# Side-chain changes in a minibinder against a general stress protein

The target is a general stress protein from Chitinophagaceae.

Target sequence: MNSWKRVEEIEDFYTLLENSATKPQIIFKDSTTCGISAHAKHRLKEGYGQLEGKVDFNYLDLLSFRPISNLIAKELKVTHQSPQIIVLKDKQVVYTSSHHAIDPAVIARHLS

Starting binder sequence: NKLEEIRDAIRIYRQFVENAYNTYLRALSALEAGDKERARDLAEFGRDFEGAARKKAAEVRRLILEAL

Structure prediction before any mutation:
């Protein structure tokens, strides 16, 4: 099963925001033609064991859904980066990282 | 497959239309809550989704005409 829920509608975003009240949520913004994004995605997949069961993964394809990415940046008050992860707990941004700084072990420290 | 490409483009066009609709509904909710700045931002995002829908509609038309 694909463990990443795709964010393709604004209601997908508002639902994950609500869900962050009971379980931390990660939003991963992926630029599918970018090598840095591919590397970050690979690192996240390799680190699933550190994150599995502790967080829900949400995937946003930046090339297809740029307007949703822009809305998310405004709603969360997080400057857009590509690639980027945003970690949400209790409807609040608790951590962001981008580019080569995306690291599952660092993310895991913000989940508890 | 050209027909599948057309079908997929129509689906994405519908998604952008639905996104505009839902964004305007949330802008209305923001107005009802007195949050004027958020309502303004959401109205502008609704316009952005409409723009994306227009671009996709043009793509749908182009693909159909190419398949004739």
């Amino acid at each position: 099963m694909n463990s990443w829920k795709r964010v393709e509608e604004i209601e997908d975003f508002y639902t994950l925001l609500e869900n962050s009240a009971t379980k931390p949520q990660i939003i991963f913004k992926d630029s599918t033609t970018c090598g840095i994004s591919a590397h970050a995605k690979h690192r996240l997949k390799e680190g699933y064991g550190q994150l599995e069961g502790k967080v829900d993964f949400n995937y946003l394809d930046l090339l297809s859904f740029r307007p949703i990415s822009n809305l998310i940046a405004k709603e969360l008050k997080v400057t857009h980066q590509s690639p980027q992860i945003i970690v949400l707990k209790d409807k609040q941004v608790v951590y962001t990282s981008s580019h080569h700084a995306i690291d599952p072990a660092v993310i895991a420290r913000h989940l508890s | 497959n050209k027909l599948e490409e057309i079908r997929d483009a129509i689906r994405i066009y519908r998604q952008f239309v639905e996104n505009a609709y839902n964004t305007y509904l949330r802008a209305l909710s923001a107005l009802e809550a007195g949050d004027k700045e958020r309502a303004r931002d959401l109205a502008e995002f609704g316009r952005d989704f409409e723009g994306a829908a227009r671009k996709k509609a043009a793509e749908v038309r182009r693909l159909i005409l190419e398949a004739l």

All structures and binding outcomes here are computed predictions, not experimental measurements.

## Trial 1: R26Y

With the starting binder as the reference, does R26Y rate as positive, negative or null for affinity?

Prediction: Negative, most likely. On the binder's first helix, R26 forms a salt bridge with target E11 and rests against target Y14. With tyrosine there, the binder cannot be placed reliably on the target. Losing the positive charge opposite the glutamate is a plausible cause.

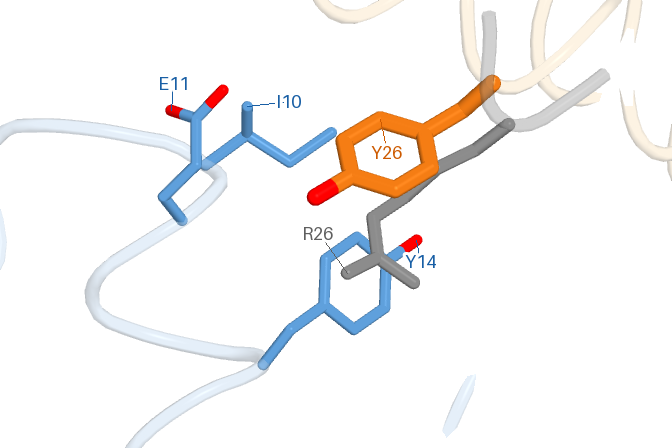
R26Y near target I10, E11 and Y14, with the old side chain in gray, the new one in orange and target residues in blue. Only one of the repeated predictions is pictured each time, with dashes for its possible hydrogen bonds; the text follows the consensus of the predictions, so the two can differ.

## Trial 2: F45T

If the binder carried F45T, would it bind more strongly?

Prediction: No, binding would stay about the same. F45, on the binder's second helix, lies against target N70, L71 and K74, while the smaller threonine keeps only L71. New contacts may compensate: binder L42 meets target L71, binder D48 meets target P67, and the salt bridge to target K74 passes from binder D41 to E44. The reference keeps F45.

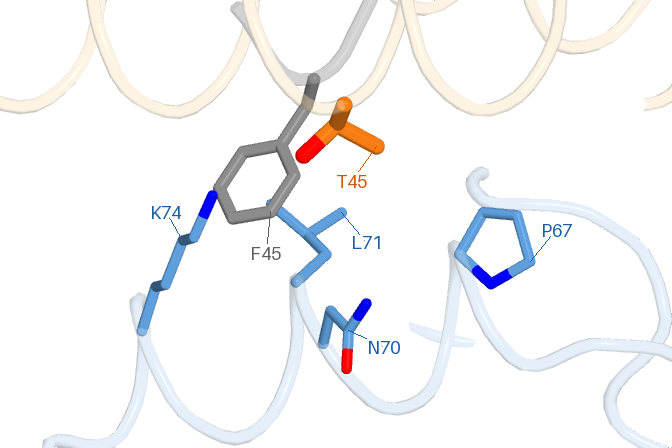
F45T beside target P67, N70, L71 and K74.

## Trial 3: F49W

Would F49W be a gain or a loss for binding?

Prediction: A large loss. F49, on the binder's second helix, sits against a nonpolar patch formed by target I10, P67 and I68. The variant yields no dependable bound structure. Tryptophan is also aromatic, so its greater bulk may be what this patch cannot accommodate.

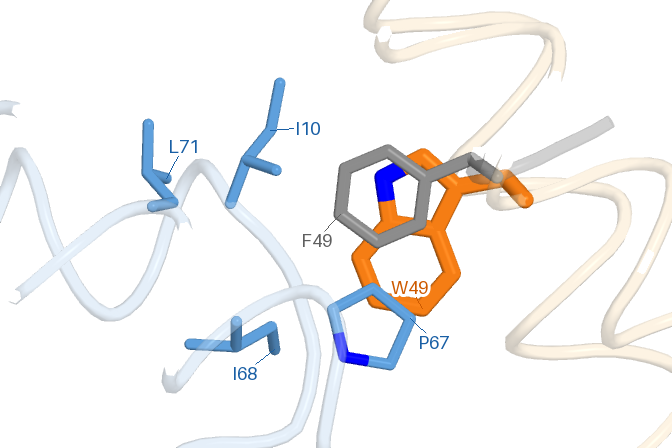
F49W among target I10, P67, I68 and L71.

## Trial 4: R11H/N19R

Is R11H/N19R positive, negative or null for affinity?

Prediction: Strongly negative, most likely. On the binder's first helix, R11 only grazes target E8, whereas N19 lies against target E9 and hydrogen-bonds to the backbone of target I10. How the variant would dock is uncertain. Replacing that short amide with a long arginine looks the more disruptive change, but the two are not tested separately.

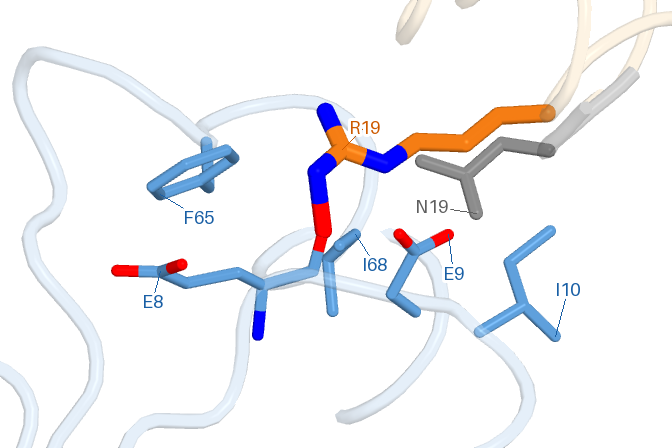
N19R with target E8, E9, I10, F65 and I68.

## Trial 5: N22D/R38L

Would a binder carrying N22D/R38L hold the target more tightly?

Prediction: No, binding would weaken greatly. Binder N22, on the first helix, touches target I10, and binder R38, on the second, forms a salt bridge with target E75. No trustworthy complex emerges for the variant. Both changes make the binder more negative opposite a glutamate-rich surface, so either could contribute.

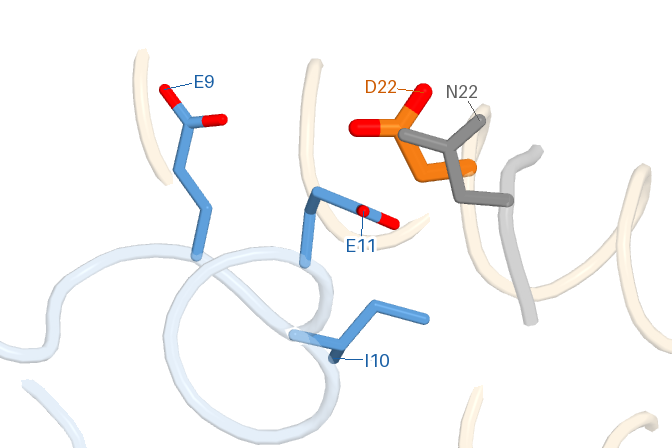
N22D near target E9, I10 and E11.

## Trial 6: F45W

Would binding gain or lose from F45W?

Prediction: It would lose heavily. Binder F45 covers target N70, L71 and K74, but with tryptophan the binder has no convincing placement. Since the small threonine is tolerated here, extra bulk seems a greater problem than losing the ring.

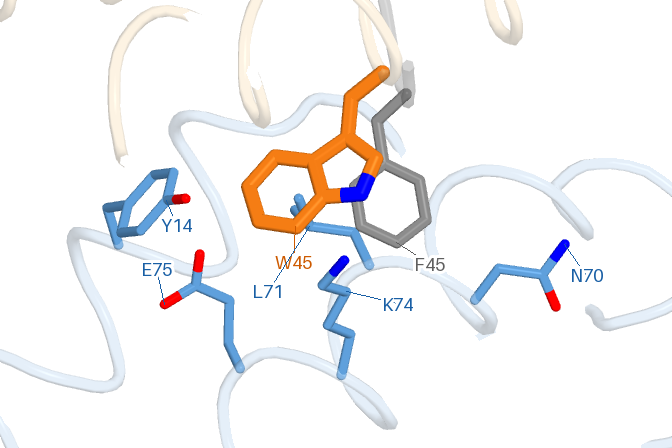
F45W alongside target Y14, N70, L71, K74 and E75.

## Trial 7: Q15H

How does Q15H rate for affinity: positive, negative or null?

Prediction: Positive, most likely. Q15, on the binder's first helix, merely brushes target E8, E9 and F65. Histidine settles against them and hydrogen-bonds to the glutamates, while binder I12 gains contact with target F65. A flat ring with polar nitrogens appears to suit a spot that is both acidic and aromatic. This variant becomes the reference.

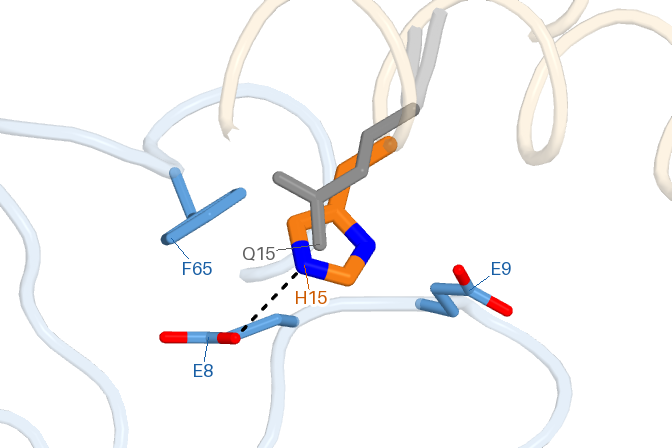
Q15H with target E8, E9 and F65.

## Trial 8: H15N

If the binder carried H15N, would its binding get stronger?

Prediction: No, it would weaken sharply. In place of the histidine's contacts with target E8, E9 and F65, asparagine offers only a hydrogen bond to the E8 backbone. Binder I12 and F16 also come away from target F65, suggesting that the ring helps seat its neighbours. H15 stays.

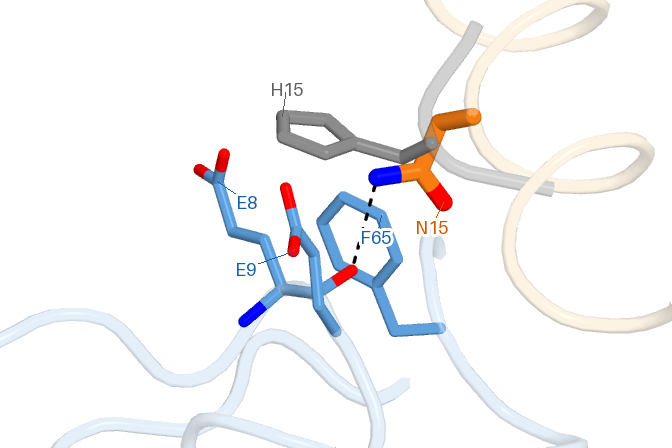
H15N beside target E8, E9 and F65.

## Trial 9: F16Q

Would F16Q be a gain or a loss for binding to the target?

Prediction: A large gain. F16, on the binder's first helix, leans on target F65 and P67. Glutamine gives up P67, keeps F65 and adds a hydrogen bond to the backbone of target S64. A slimmer, polar side chain may fit this target loop better than a phenyl ring. F16Q joins Q15H in the reference.

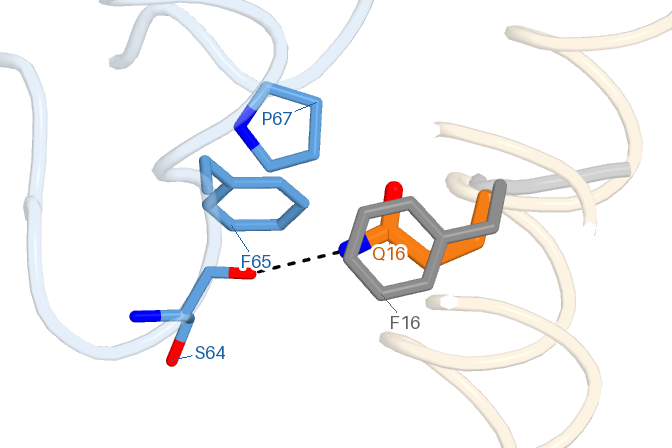
F16Q near target S64, F65 and P67.

## Trial 10: H15N

With binder Q16 in place, is H15N positive, negative or null for affinity?

Prediction: Negative, most likely. Asparagine now hydrogen-bonds to target E8 and touches target E9 and F65, but lacks histidine's hydrogen bond to E9 and its packing against E8. More of the interface survives than in trial 8, which may explain the smaller penalty. The reference retains H15.

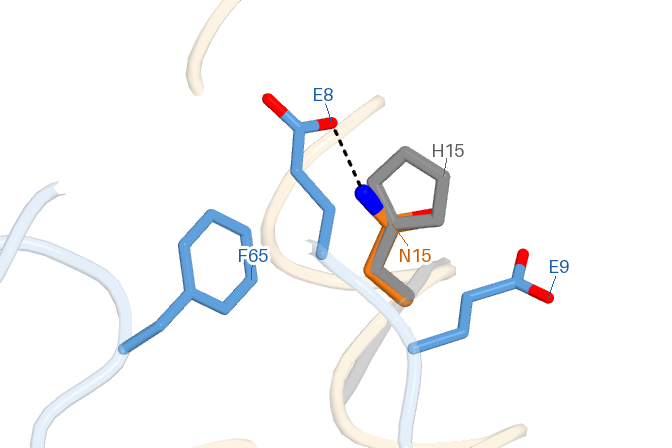
H15N shown with target E8, E9 and F65.

## Trial 11: Y21R/D41Y

Would Y21R/D41Y make binding stronger?

Prediction: Yes, it would get stronger. On the binder's second helix, D41 trades its salt bridge with target K74 for a tyrosine that lies along target K74 and E75 and hydrogen-bonds to E75. Binder position 21, on the first helix, has no lasting target contact before or after. The contacts point to the new tyrosine, but no variant isolates it. Both changes enter the reference.

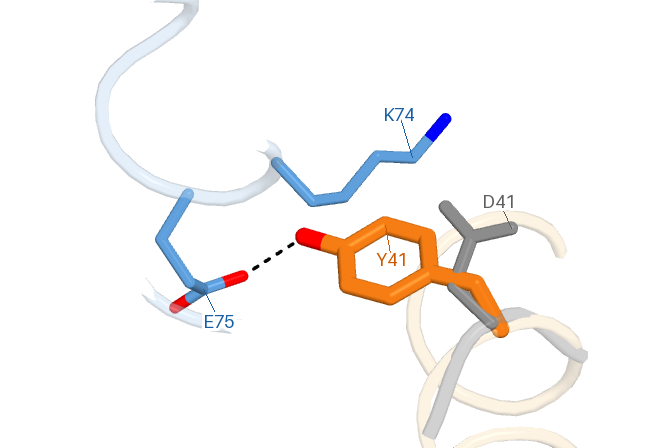
D41Y next to target K74 and E75.

## Trial 12: I12A

Is I12A a gain or a loss for binding?

Prediction: A large loss. I12, on the binder's first helix, rests on target F65, which alanine seems too short to reach. Binder Q16 also loses its contacts with target S64 and F65, and binder N19 loses a hydrogen bond to the target E8 backbone. This nonpolar contact may therefore brace the polar ones nearby.

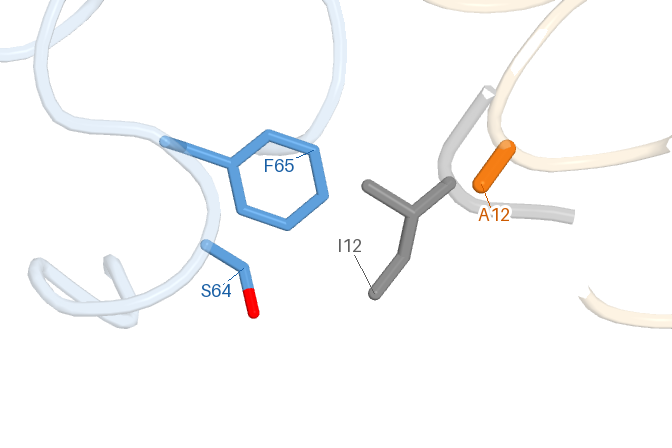
I12A near target S64 and F65.

## Trial 13: H15Q

Does H15Q rate as positive, negative or null for affinity?

Prediction: Strongly negative, most likely. The restored glutamine touches target S64 instead of target E8, E9 and F65. Binder I12 and Q16 leave target F65, and binder N22 leaves target E11. Neither glutamine nor asparagine matches histidine, so the ring's shape probably matters alongside its hydrogen bonding.

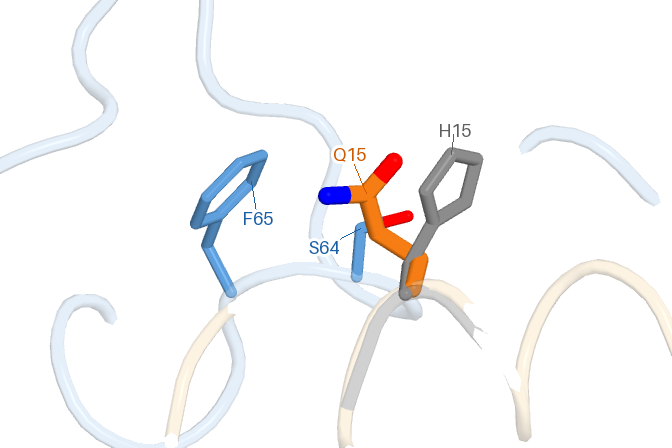
H15Q near target S64 and F65, with the old binder laid onto the new pose.

## Trial 14: N19Y

If the binder carried N19Y, would it bind more tightly?

Prediction: No, it would bind far more weakly. Binder N19 hydrogen-bonds to the target backbone at E8 and I10. Tyrosine keeps the I10 bond and contact with target E9, but the binder shifts. Binder H15 swaps its hydrogen bonds to the target E8 and E9 side chains for the E8 backbone, and binder Q16 leaves target F65. Although binder F45 gains target I10 and P67, the bulky tyrosine seems to unsettle the first helix.

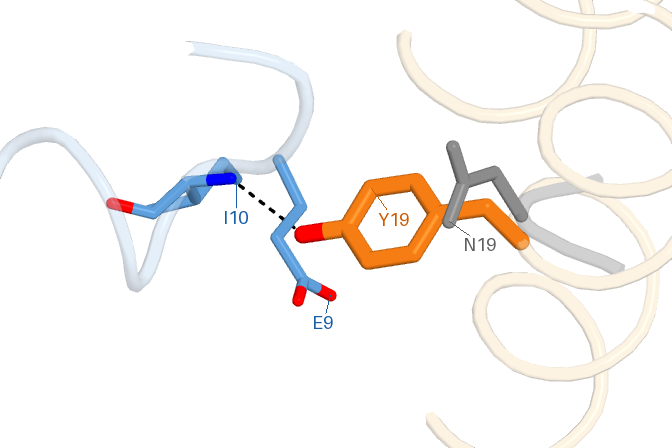
N19Y beside target E9 and I10, with the old binder superimposed on the new pose.

## Trial 15: Q16N/E44Q

Would Q16N/E44Q be a gain or a loss for binding?

Prediction: Neither one. Binder N16 still touches target F65 but lacks glutamine's hydrogen bond to the target S64 backbone. Binder position 44, on the second helix, makes no consistent contact either way. Binder I12 gains target S64, while binder N22 loses target E11. The backbone bond thus seems dispensable here and may not fully explain trial 9. Neither change is kept.

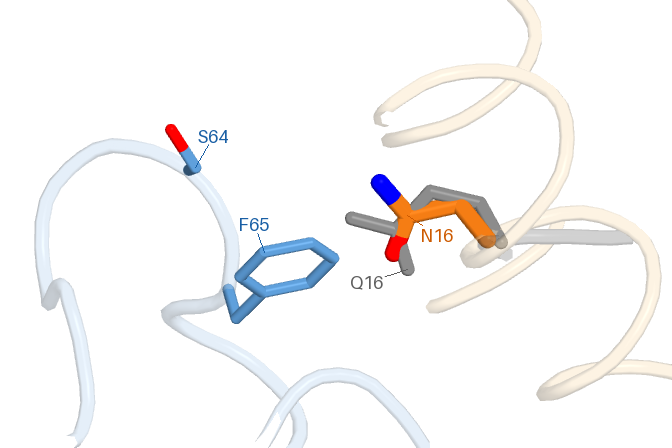
Q16N with target S64 and F65.

## Trial 16: I12V

Is the effect of I12V on affinity positive, negative or null?

Prediction: Null, most likely. Valine meets target F65 as isoleucine does. Unlike alanine, it has a branched nonpolar side chain, apparently large enough for the job. The reference keeps I12.

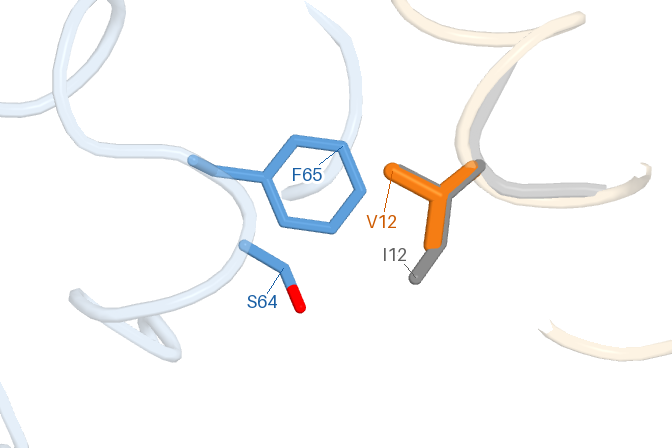
I12V beside target S64 and F65.

## Trial 17: I12D/R14Q

Would binding get stronger with I12D/R14Q?

Prediction: No, it would weaken greatly. Aspartate at binder position 12 loses target F65, and glutamine at nearby position 14 loses arginine's glancing contact with target E9. Target E8 also loses its salt bridge with binder R11 and its hydrogen bond and packing with binder H15. The result fits a need for a nonpolar residue at 12, though R14Q may share the cost.

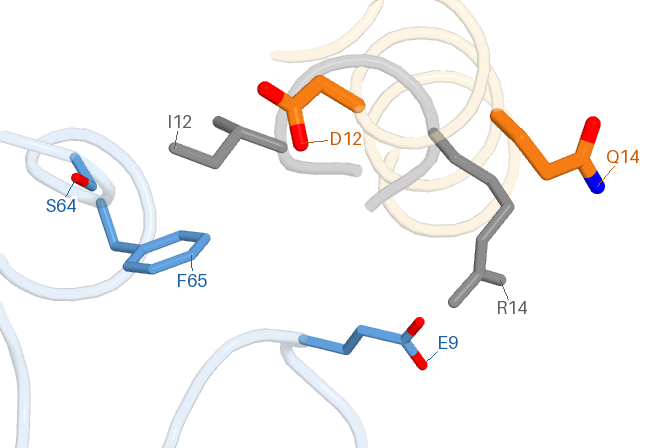
I12D/R14Q near target E9, S64 and F65.

## Trial 18: E18L/L42R

Would binding gain or lose from E18L/L42R?

Prediction: Neither. Both original binder residues only skim the target. Leucine at 18, on the first helix, now presses against target E9, and arginine at 42, on the second, forms a salt bridge with target E75. Binder R38, however, loses its hydrogen bond to target Y14, which may offset the additions. The reference is unchanged.

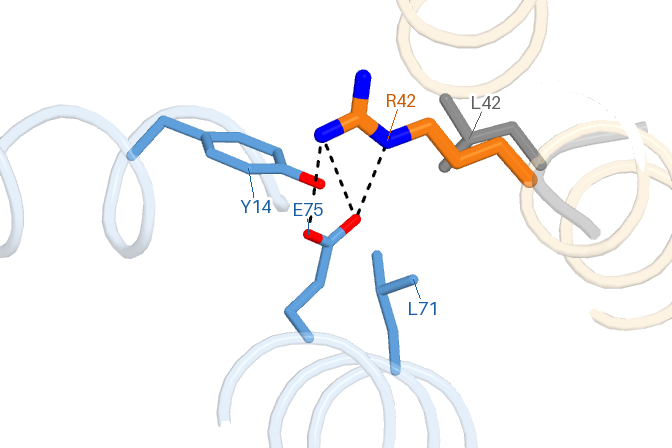
L42R with target Y14, L71 and E75.

## Trial 19: F45W

On the current reference, does F45W rate as positive, negative or null for affinity?

Prediction: Negative, most likely. Tryptophan keeps phenylalanine's contacts with target N70, L71 and K74 and adds a hydrogen bond to the target P67 backbone. These contacts do not explain the loss, though its direction agrees with trial 6. F45 stays.

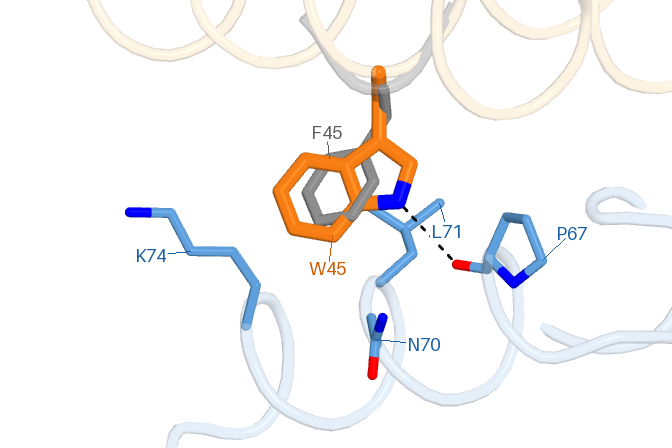
F45W among target P67, N70, L71 and K74.

## The best design and what the target wants

The best design is the reference from trial 11. It carries Q15H/F16Q/Y21R/D41Y and is predicted to bind far better than the start, with a confidently modelled interface.

Final binder sequence: NKLEEIRDAIRIYRHQVENARNTYLRALSALEAGDKERARYLAEFGRDFEGAARKKAAEVRRLILEAL

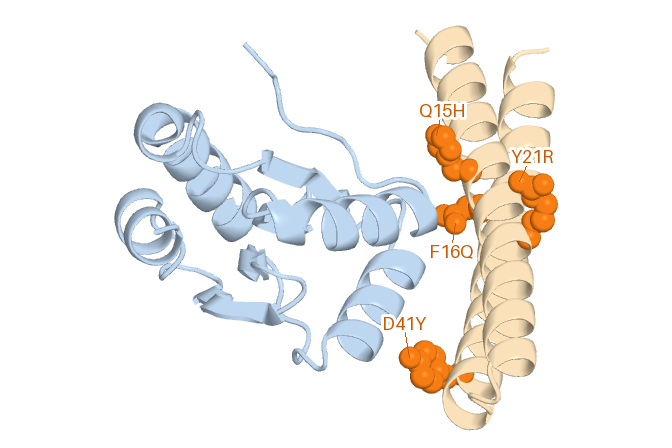
The whole final complex, with the target in pale blue, the binder in pale orange and side chains that differ from the start as orange spheres.

On the binder's first helix, the predictions favor a cluster around target F65: isoleucine or valine at 12, histidine at 15 to engage target E8 and E9 as well, and an amide such as glutamine at 16. They also favor a compact asparagine at 19 for the target backbone and arginine at 26 opposite target E11. Binder N22 adds packing, and binder R11 pairs with target E8, although it sits near the like-charged target R6.

On the second helix, the predictions favor phenylalanine at 49 against target I10, P67 and I68, while 45 accepts phenylalanine or threonine. Binder R38 and Y41 supply a positive charge and a hydrogen-bonding ring near target E75, though the evidence for each comes from paired changes.

The predictions argue against tryptophan at binder positions 45 or 49, tyrosine at 19 or 26, amides at 15, and alanine or probably aspartate at 12. An added hydrogen bond or salt bridge does not by itself improve predicted binding, so each is best judged together with what happens to its neighbours.